The target, an Rhs core protein from Bacillus: MDFRKVNIQTNKIGETLATRKEIRAYKKEWGELGIKVNIDKKGAILPANVEAAFDFVNGNIFLKKKPSVINMHHEGFHAEQWLDIGKEQYVNLSRLEREEYVFEQVIKNKHLFDKASIDHSIDYIERLRLKYK

The starting design, a 67-residue minibinder: SEEEEKLAEKVQALVFDIVIEGDADAYKELIKIVKKQGLSEDAIEELVDAHSNGKSAGEAFLKALAQ

The two are predicted to dock like this:
Amino acid sequence: MDFRKVNIQTNKIGETLATRKEIRAYKKEWGELGIKVNIDKKGAILPANVEAAFDFVNGNIFLKKKPSVINMHHEGFHAEQWLDIGKEQYVNLSRLEREEYVFEQVIKNKHLFDKASIDHSIDYIERLRLKYK
Amino acid sequence: SEEEEKLAEKVQALVFDIVIEGDADAYKELIKIVKKQGLSEDAIEELVDAHSNGKSAGEAFLKALAQ
């Protein structure tokens, strides 16, 4: 397994892309917990400018065809919180409260992510803090 | 009807905001709409599911009203 780094792919901003094997494992693991992972292959679900989403009504994750590792974990942290506190409590959190939780998890797990992914997460939460102050 | 079709467009927009933006206020507004039409809150799960399958939540809403 140590030889996997030879084939690392990134997106335009330098975030590491998940491999097909990683995506398949992710779908299986979340599916076992009751969270359906949907890959939006045709672009019918996610707008062009949206890379991923978490549906808090039904507990579904949506990803684009070539998701970054950070996108997968970001939505996974939303799903984790949703499972932990339940839908009713989750809905009562503000958008900012939910995204702050995810940011805390990203930082706690920063060893899983490349620098571009961490920088992007910081920029994202800072913009949300300004929007919802 | 024209009123129902206009409401269906609003439902479709609210479902989009719920799924894409995680908008809890849109969710609360959708609850009000479905209850006013005599539908249960469980109808919301079906509307969101339609979007999740690449289908129109607005059309799903009109179908639910016809039943």

The site combined target strand residues Asp55 and Phe62, loops around Ile45 to Val50 and Phe56 to Asn58, and helical residues Lys87, Val91, Arg95 and Arg98. The binder's first helix met it through Phe16 and Ile18 to Glu21, the following loop through Gly22, the second helix through Ala24 and Tyr27, and the third through Glu45, Val48 and Ser52.

All structures and binding changes here were predicted by computation, and none was checked by measurement. Each step was made on the current lead, the best design up to that point, and compared with it.

The first step, V19L with G54F, sharply impaired predicted binding. In the binder's first helix, Leu19 lay against target Asp55 and Phe62 just as valine had. Binder Gly54, a loop residue, had only grazed target Ala44 and Ile45, whereas phenylalanine packed against them. That added contact did not make a better design, though neither swap could be blamed alone.

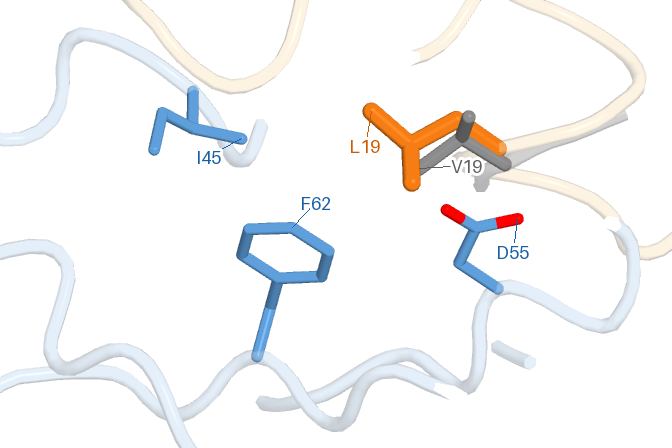
Binder swap V19L is shown with the old side chain in gray, the new one in orange, and target Ile45, Asp55 and Phe62 in blue. In every panel, a dashed line is a polar contact in that particular model; the description keeps to bonds found in a majority of the models.

For V19L with G54I, the computed change in binding was a large decrease. Binder Leu19 kept the same partners, and Ile54 made no lasting contact with the target. The shared V19L became the natural suspect, perhaps because leucine reaches too far for a spot that fits valine, but it was never tested separately.

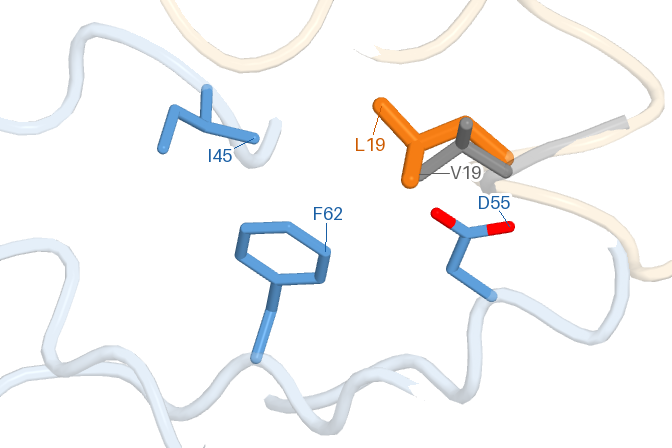
Binder swap V19L is shown beside target Ile45, Asp55 and Phe62.

Predicted affinity after E45Q with S52N, both in the third helix, stood below that of the current lead. Binder Glu45 had formed a salt bridge with target Lys87 and a backbone hydrogen bond with target Asn58, and neutral glutamine kept neither. Binder Asn52 stayed against target Phe62 and gained a hydrogen bond to target Asp55, but binder Val19 lost its own contact with that phenylalanine. The losses may have outweighed the new bond.

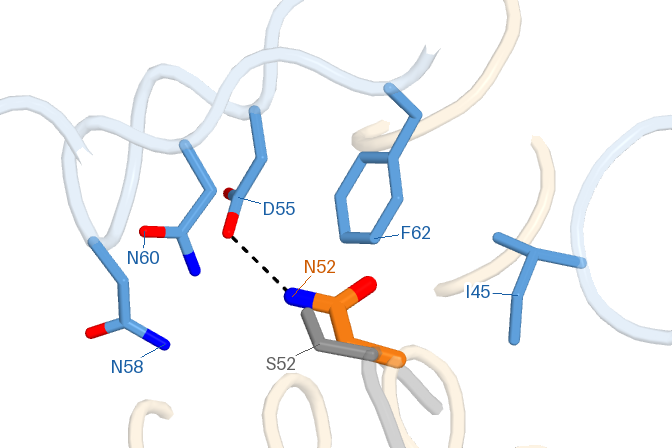
Binder swap S52N is shown among target Ile45, Asp55, Asn58, Asn60 and Phe62.

When I20F and Y27M were made, modelled affinity fell steeply. Binder Ile20 had nestled against target Leu46, Pro47 and Val50, while binder Tyr27 had covered target Phe56, Val57 and Val91. The variant could not be placed reliably, so its contacts were unknown. Reshaping both hydrophobic patches at once plausibly spoiled the fit.

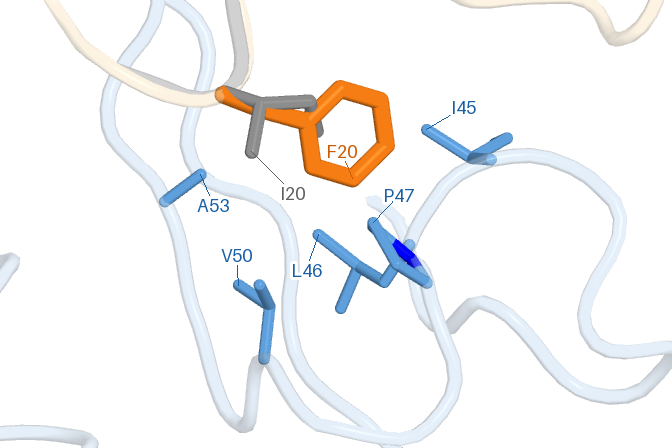
Binder swap I20F is overlaid on the earlier design's pose, near target Leu46, Pro47 and Val50.

Swapped into the current lead alone, E45K greatly weakened predicted binding. No trustworthy pose emerged, but the old contacts suggested a reason: the binder's glutamate had paired with target Lys87, and lysine would replace that attraction with repulsion between positive charges.

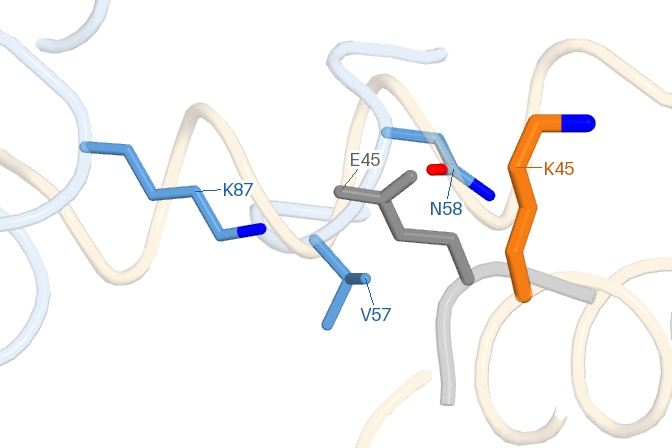
Binder swap E45K is overlaid on the earlier design's pose, with target Val57, Asn58 and Lys87.

The predicted effect of I18M was a large loss of binding. Binder Ile18, in the first helix, had rested on target Phe56. Methionine kept that contact and reached target Val57, while binder Asp49 gained a hydrogen bond to target Asn58. These contacts did not explain the loss.

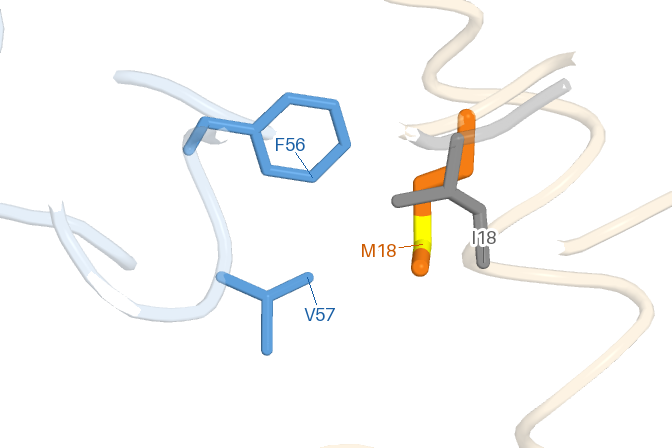
Binder swap I18M is shown next to target Phe56 and Val57.

After V48W, computed affinity stood far below the current lead's. Binder Val48 had packed against target Val57 from the third helix, and the tryptophan variant had no dependable placement. The much larger ring probably could not fit where the two valines had met.

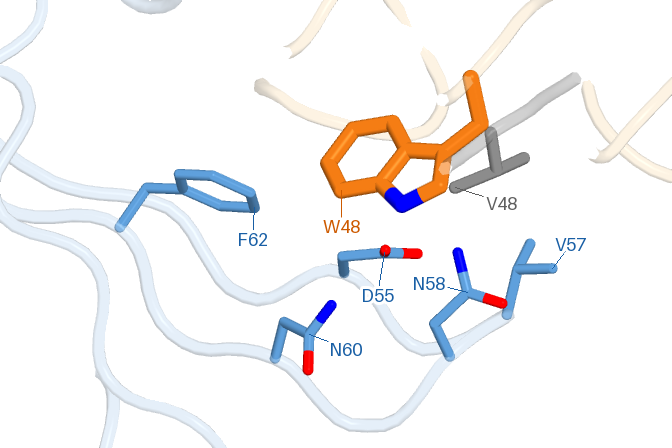
Binder swap V48W is shown with target Asp55, Val57, Asn58, Asn60 and Phe62.

With I18L, the binder's expected affinity dropped sharply. Like methionine, leucine touched target Val57 as well as Phe56, and this time binder Val19 lost contact with target Asp55. Leucine and isoleucine are the same size, so shape was the likelier issue. Both replacements lacked isoleucine's branch next to the backbone, which may have helped seat this part of the helix.

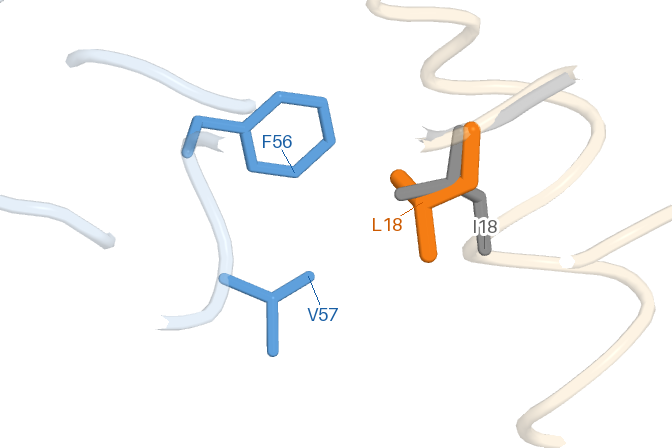
Binder swap I18L is shown against target Phe56 and Val57.

Introducing F16I with E45T left predicted binding about the same. Binder Phe16 had lain on target Pro47, while isoleucine found no steady partner. Binder Thr45 gave up the salt bridge to target Lys87 but kept the backbone hydrogen bond with target Asn58, and binder His51 settled against target Ile45. The salt bridge therefore looked dispensable, at least in this pairing, and the earlier trouble with E45K may have come more from adding a positive charge than from removing a negative one. Neither swap was kept.

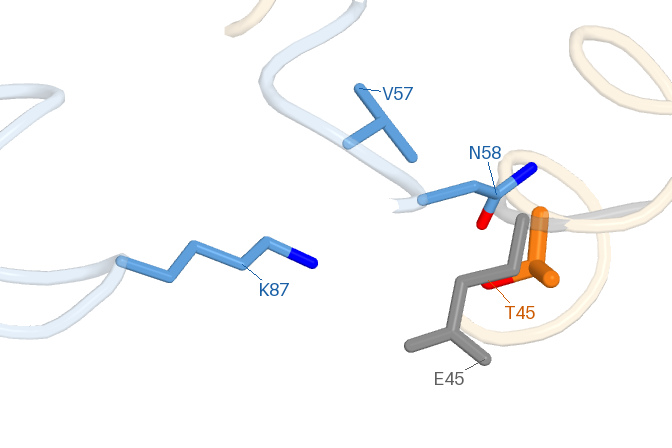
Binder swap E45T is shown near target Val57, Asn58 and Lys87.

For A24L with I44V, the modelled change was a decrease in binding. In the second helix, binder Ala24 had touched target Val91, and leucine extended to target Phe56 and Arg98 too. Meanwhile binder Val19 lost contact with target Asp55. Binder position 44, in the third helix, only brushed target Val57 with either residue. The bulkier leucine may have nudged the interface out of place, though its effect was not isolated.

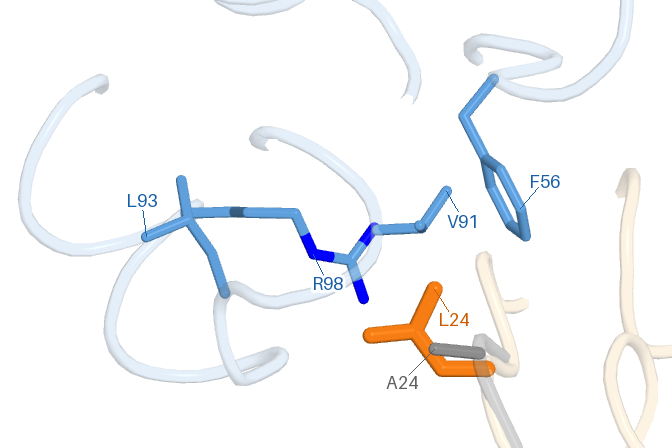
Binder swap A24L is shown among target Phe56, Val91, Leu93 and Arg98.

Predicted affinity after H51Y stood above that of the current lead, which was still the starting design. Binder His51, in the third helix, had hardly reached target Ile45. Tyrosine packed against that residue and hydrogen-bonded to its backbone. A longer aromatic side chain tipped with a hydroxyl seemed well suited to a loop offering both a greasy side chain and an accessible backbone. H51Y was carried forward.

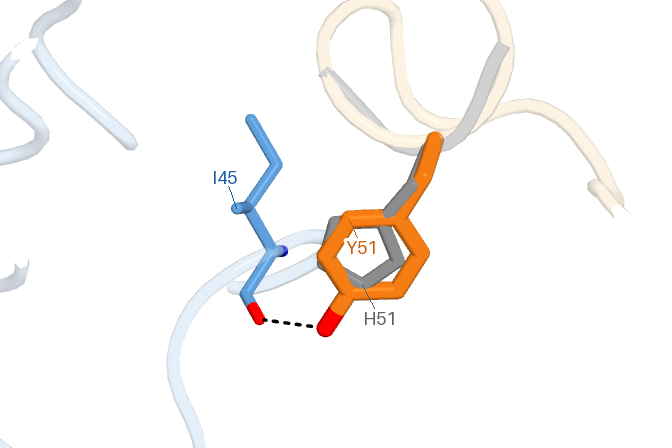
Binder swap H51Y is shown beside target Ile45.

When V48L and D49S were made on that new lead, computed affinity plunged. Binder Val48 had sat against target Val57, while binder Asp49 had only skimmed target Asn58. The variant gave no reliable pose. Taken with V48W, this suggested little room for anything larger than valine at binder position 48, although D49S could have contributed.

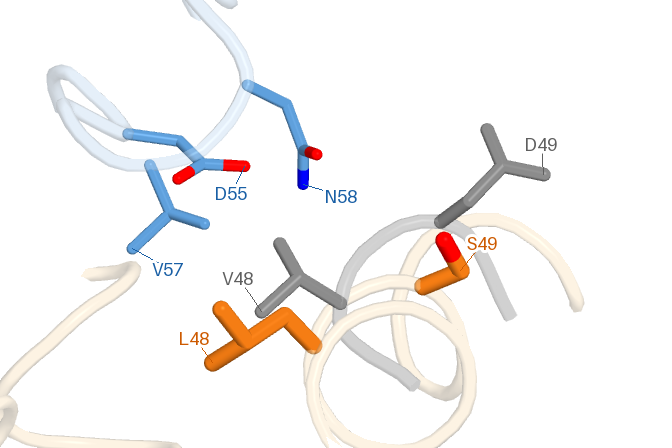
Binder swaps V48L and D49S are shown with target Asp55, Val57 and Asn58.

Swapped in together, D23S and A24S boosted predicted binding. Binder position 23, in the loop before the second helix, remained at the fringe of target Phe56. Binder Ser24 kept alanine's packing against target Val91 and added hydrogen bonds to that residue's backbone and to target Arg98. Unlike leucine, serine offered a polar group with little extra bulk. That made it the more visible explanation, but removing the charge at binder position 23 might also have mattered. Both swaps joined H51Y in the current lead.

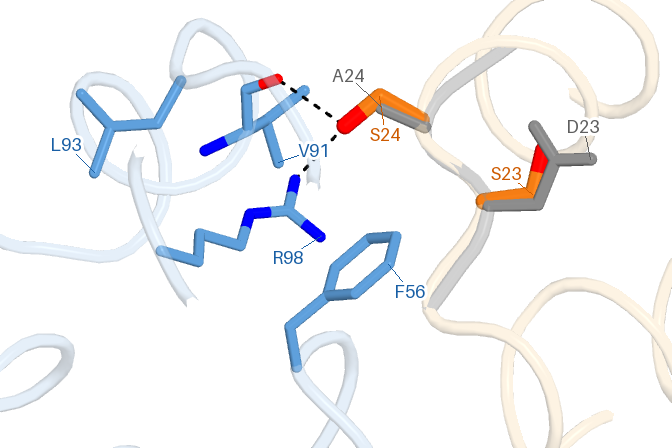
Binder swaps A24S and D23S are shown with target Phe56, Val91, Leu93 and Arg98.

The computed binding change for E3T was essentially none. Near the start of the binder's first helix, neither glutamate nor threonine held any contact with the target, which fitted the result. The swap was not retained.

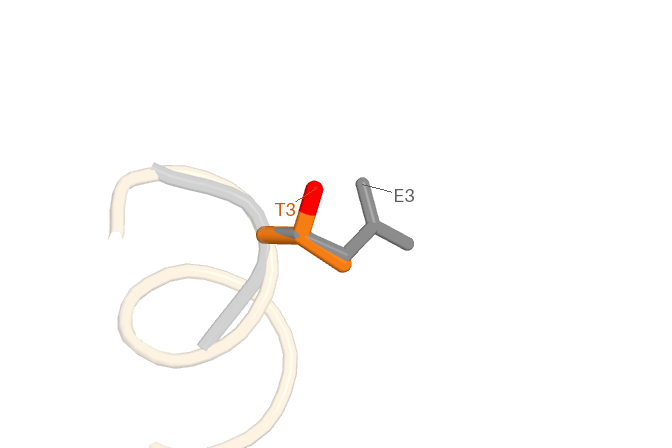
Binder swap E3T is shown, with no target residue close enough to draw.

Expected affinity after D49Q with S52A stood level with the current lead's. Binder Asp49 had been in marginal contact with target Asn58, and glutamine merely grazed target Lys36, Asn58 and Asn60. Binder Ala52 packed against target Phe62 as serine had, suggesting that the hydroxyl contributed little. The current lead stayed as it was.

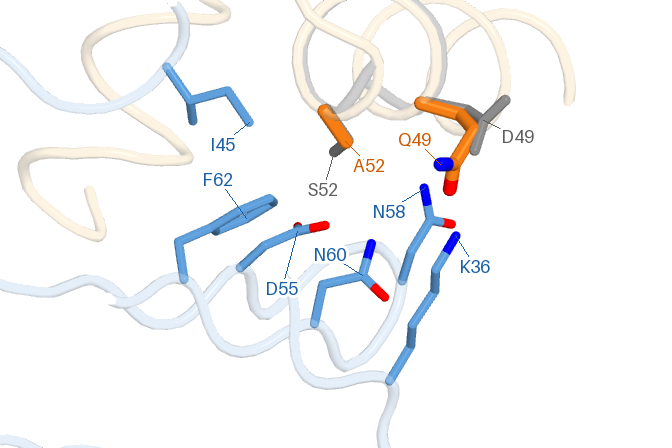
Binder swaps S52A and D49Q are shown near target Lys36, Asn58, Asn60 and Phe62.

With E2M and S52A, modelled affinity was preserved. Binder position 2, in the first helix, had no stable target partner before or after, and binder Ala52 again maintained the contact with target Phe62. This pair was not carried forward either.

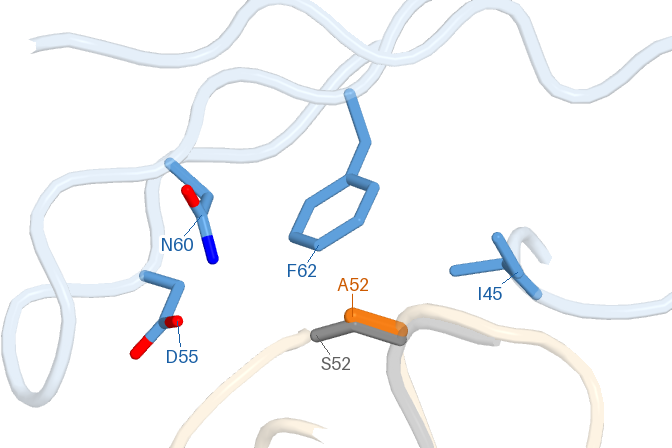
Binder swap S52A is shown with target Ile45, Asp55, Asn60 and Phe62.

Putting F16Y and S52A into the current lead did not appreciably alter predicted binding. Binder Tyr16 rested on target Pro47 as phenylalanine had, and binder Ala52 stayed against target Phe62. Binder Val19 lost contact with target Asp55 at no evident cost, so that loss alone was unlikely to explain the earlier results with I18L or A24L with I44V. The current lead was unchanged.

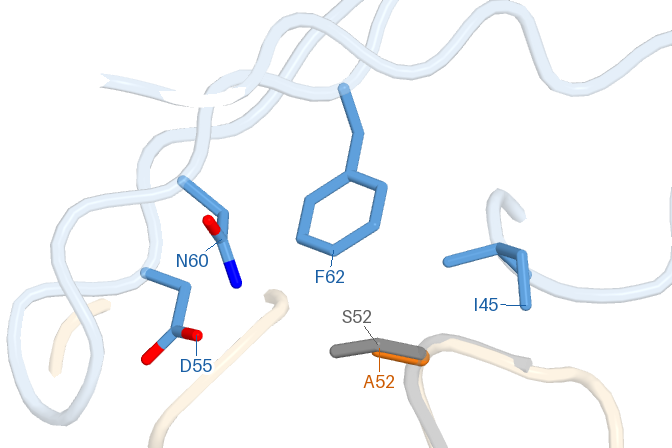
Binder swap S52A is shown beside target Ile45, Asp55, Asn60 and Phe62.

The best design overall carried D23S, A24S and H51Y: SEEEEKLAEKVQALVFDIVIEGSSDAYKELIKIVKKQGLSEDAIEELVDAYSNGKSAGEAFLKALAQ

It was predicted to bind far better than the starting design, and its interface was modelled with confidence.

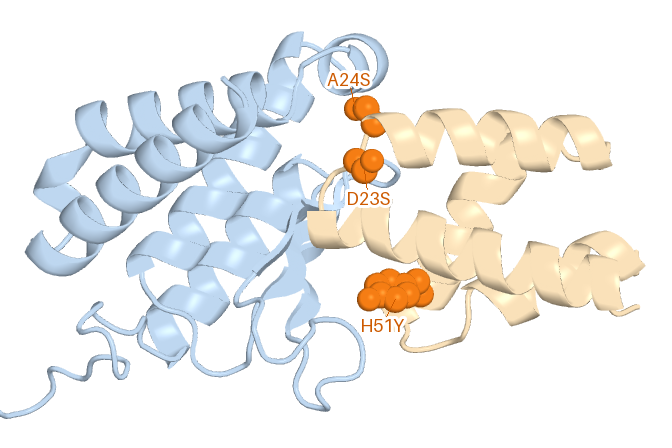
The whole final complex is shown with the target in pale blue, the binder in pale orange, and the side chains that differ from the start as orange spheres.

For this target, the predictions favored a closely fitted hydrophobic center: binder Ile18 on target Phe56, binder Val19 on target Asp55 and Phe62, binder Ile20 on target Leu46, Pro47 and Val50, binder Tyr27 across target Phe56, Val57 and Val91, and binder Val48 on target Val57. Around it, they favored hydroxyl-bearing side chains that could both pack and reach the target's backbone, namely binder Tyr51 at target Ile45 and binder Ser24, introduced with Ser23, at target Val91 and Arg98. Binder Glu21 and Gly22 contacted target Arg95 and Arg98, respectively, but were never varied.

On the binder, positions 2, 3 and 16 looked tolerant, position 52 accepted a small serine or alanine, and position 45 accepted glutamate or, alongside F16I, threonine. The predictions argued against lysine at 45, methionine or leucine at 18, and tryptophan at 48. Less certainly, because they came in pairs, they also disfavored leucine at 19, 24 or 48, I20F with Y27M, and E45Q with S52N. Overall, they favored keeping the central valines and isoleucines and adding well-placed hydrogen bonds around them.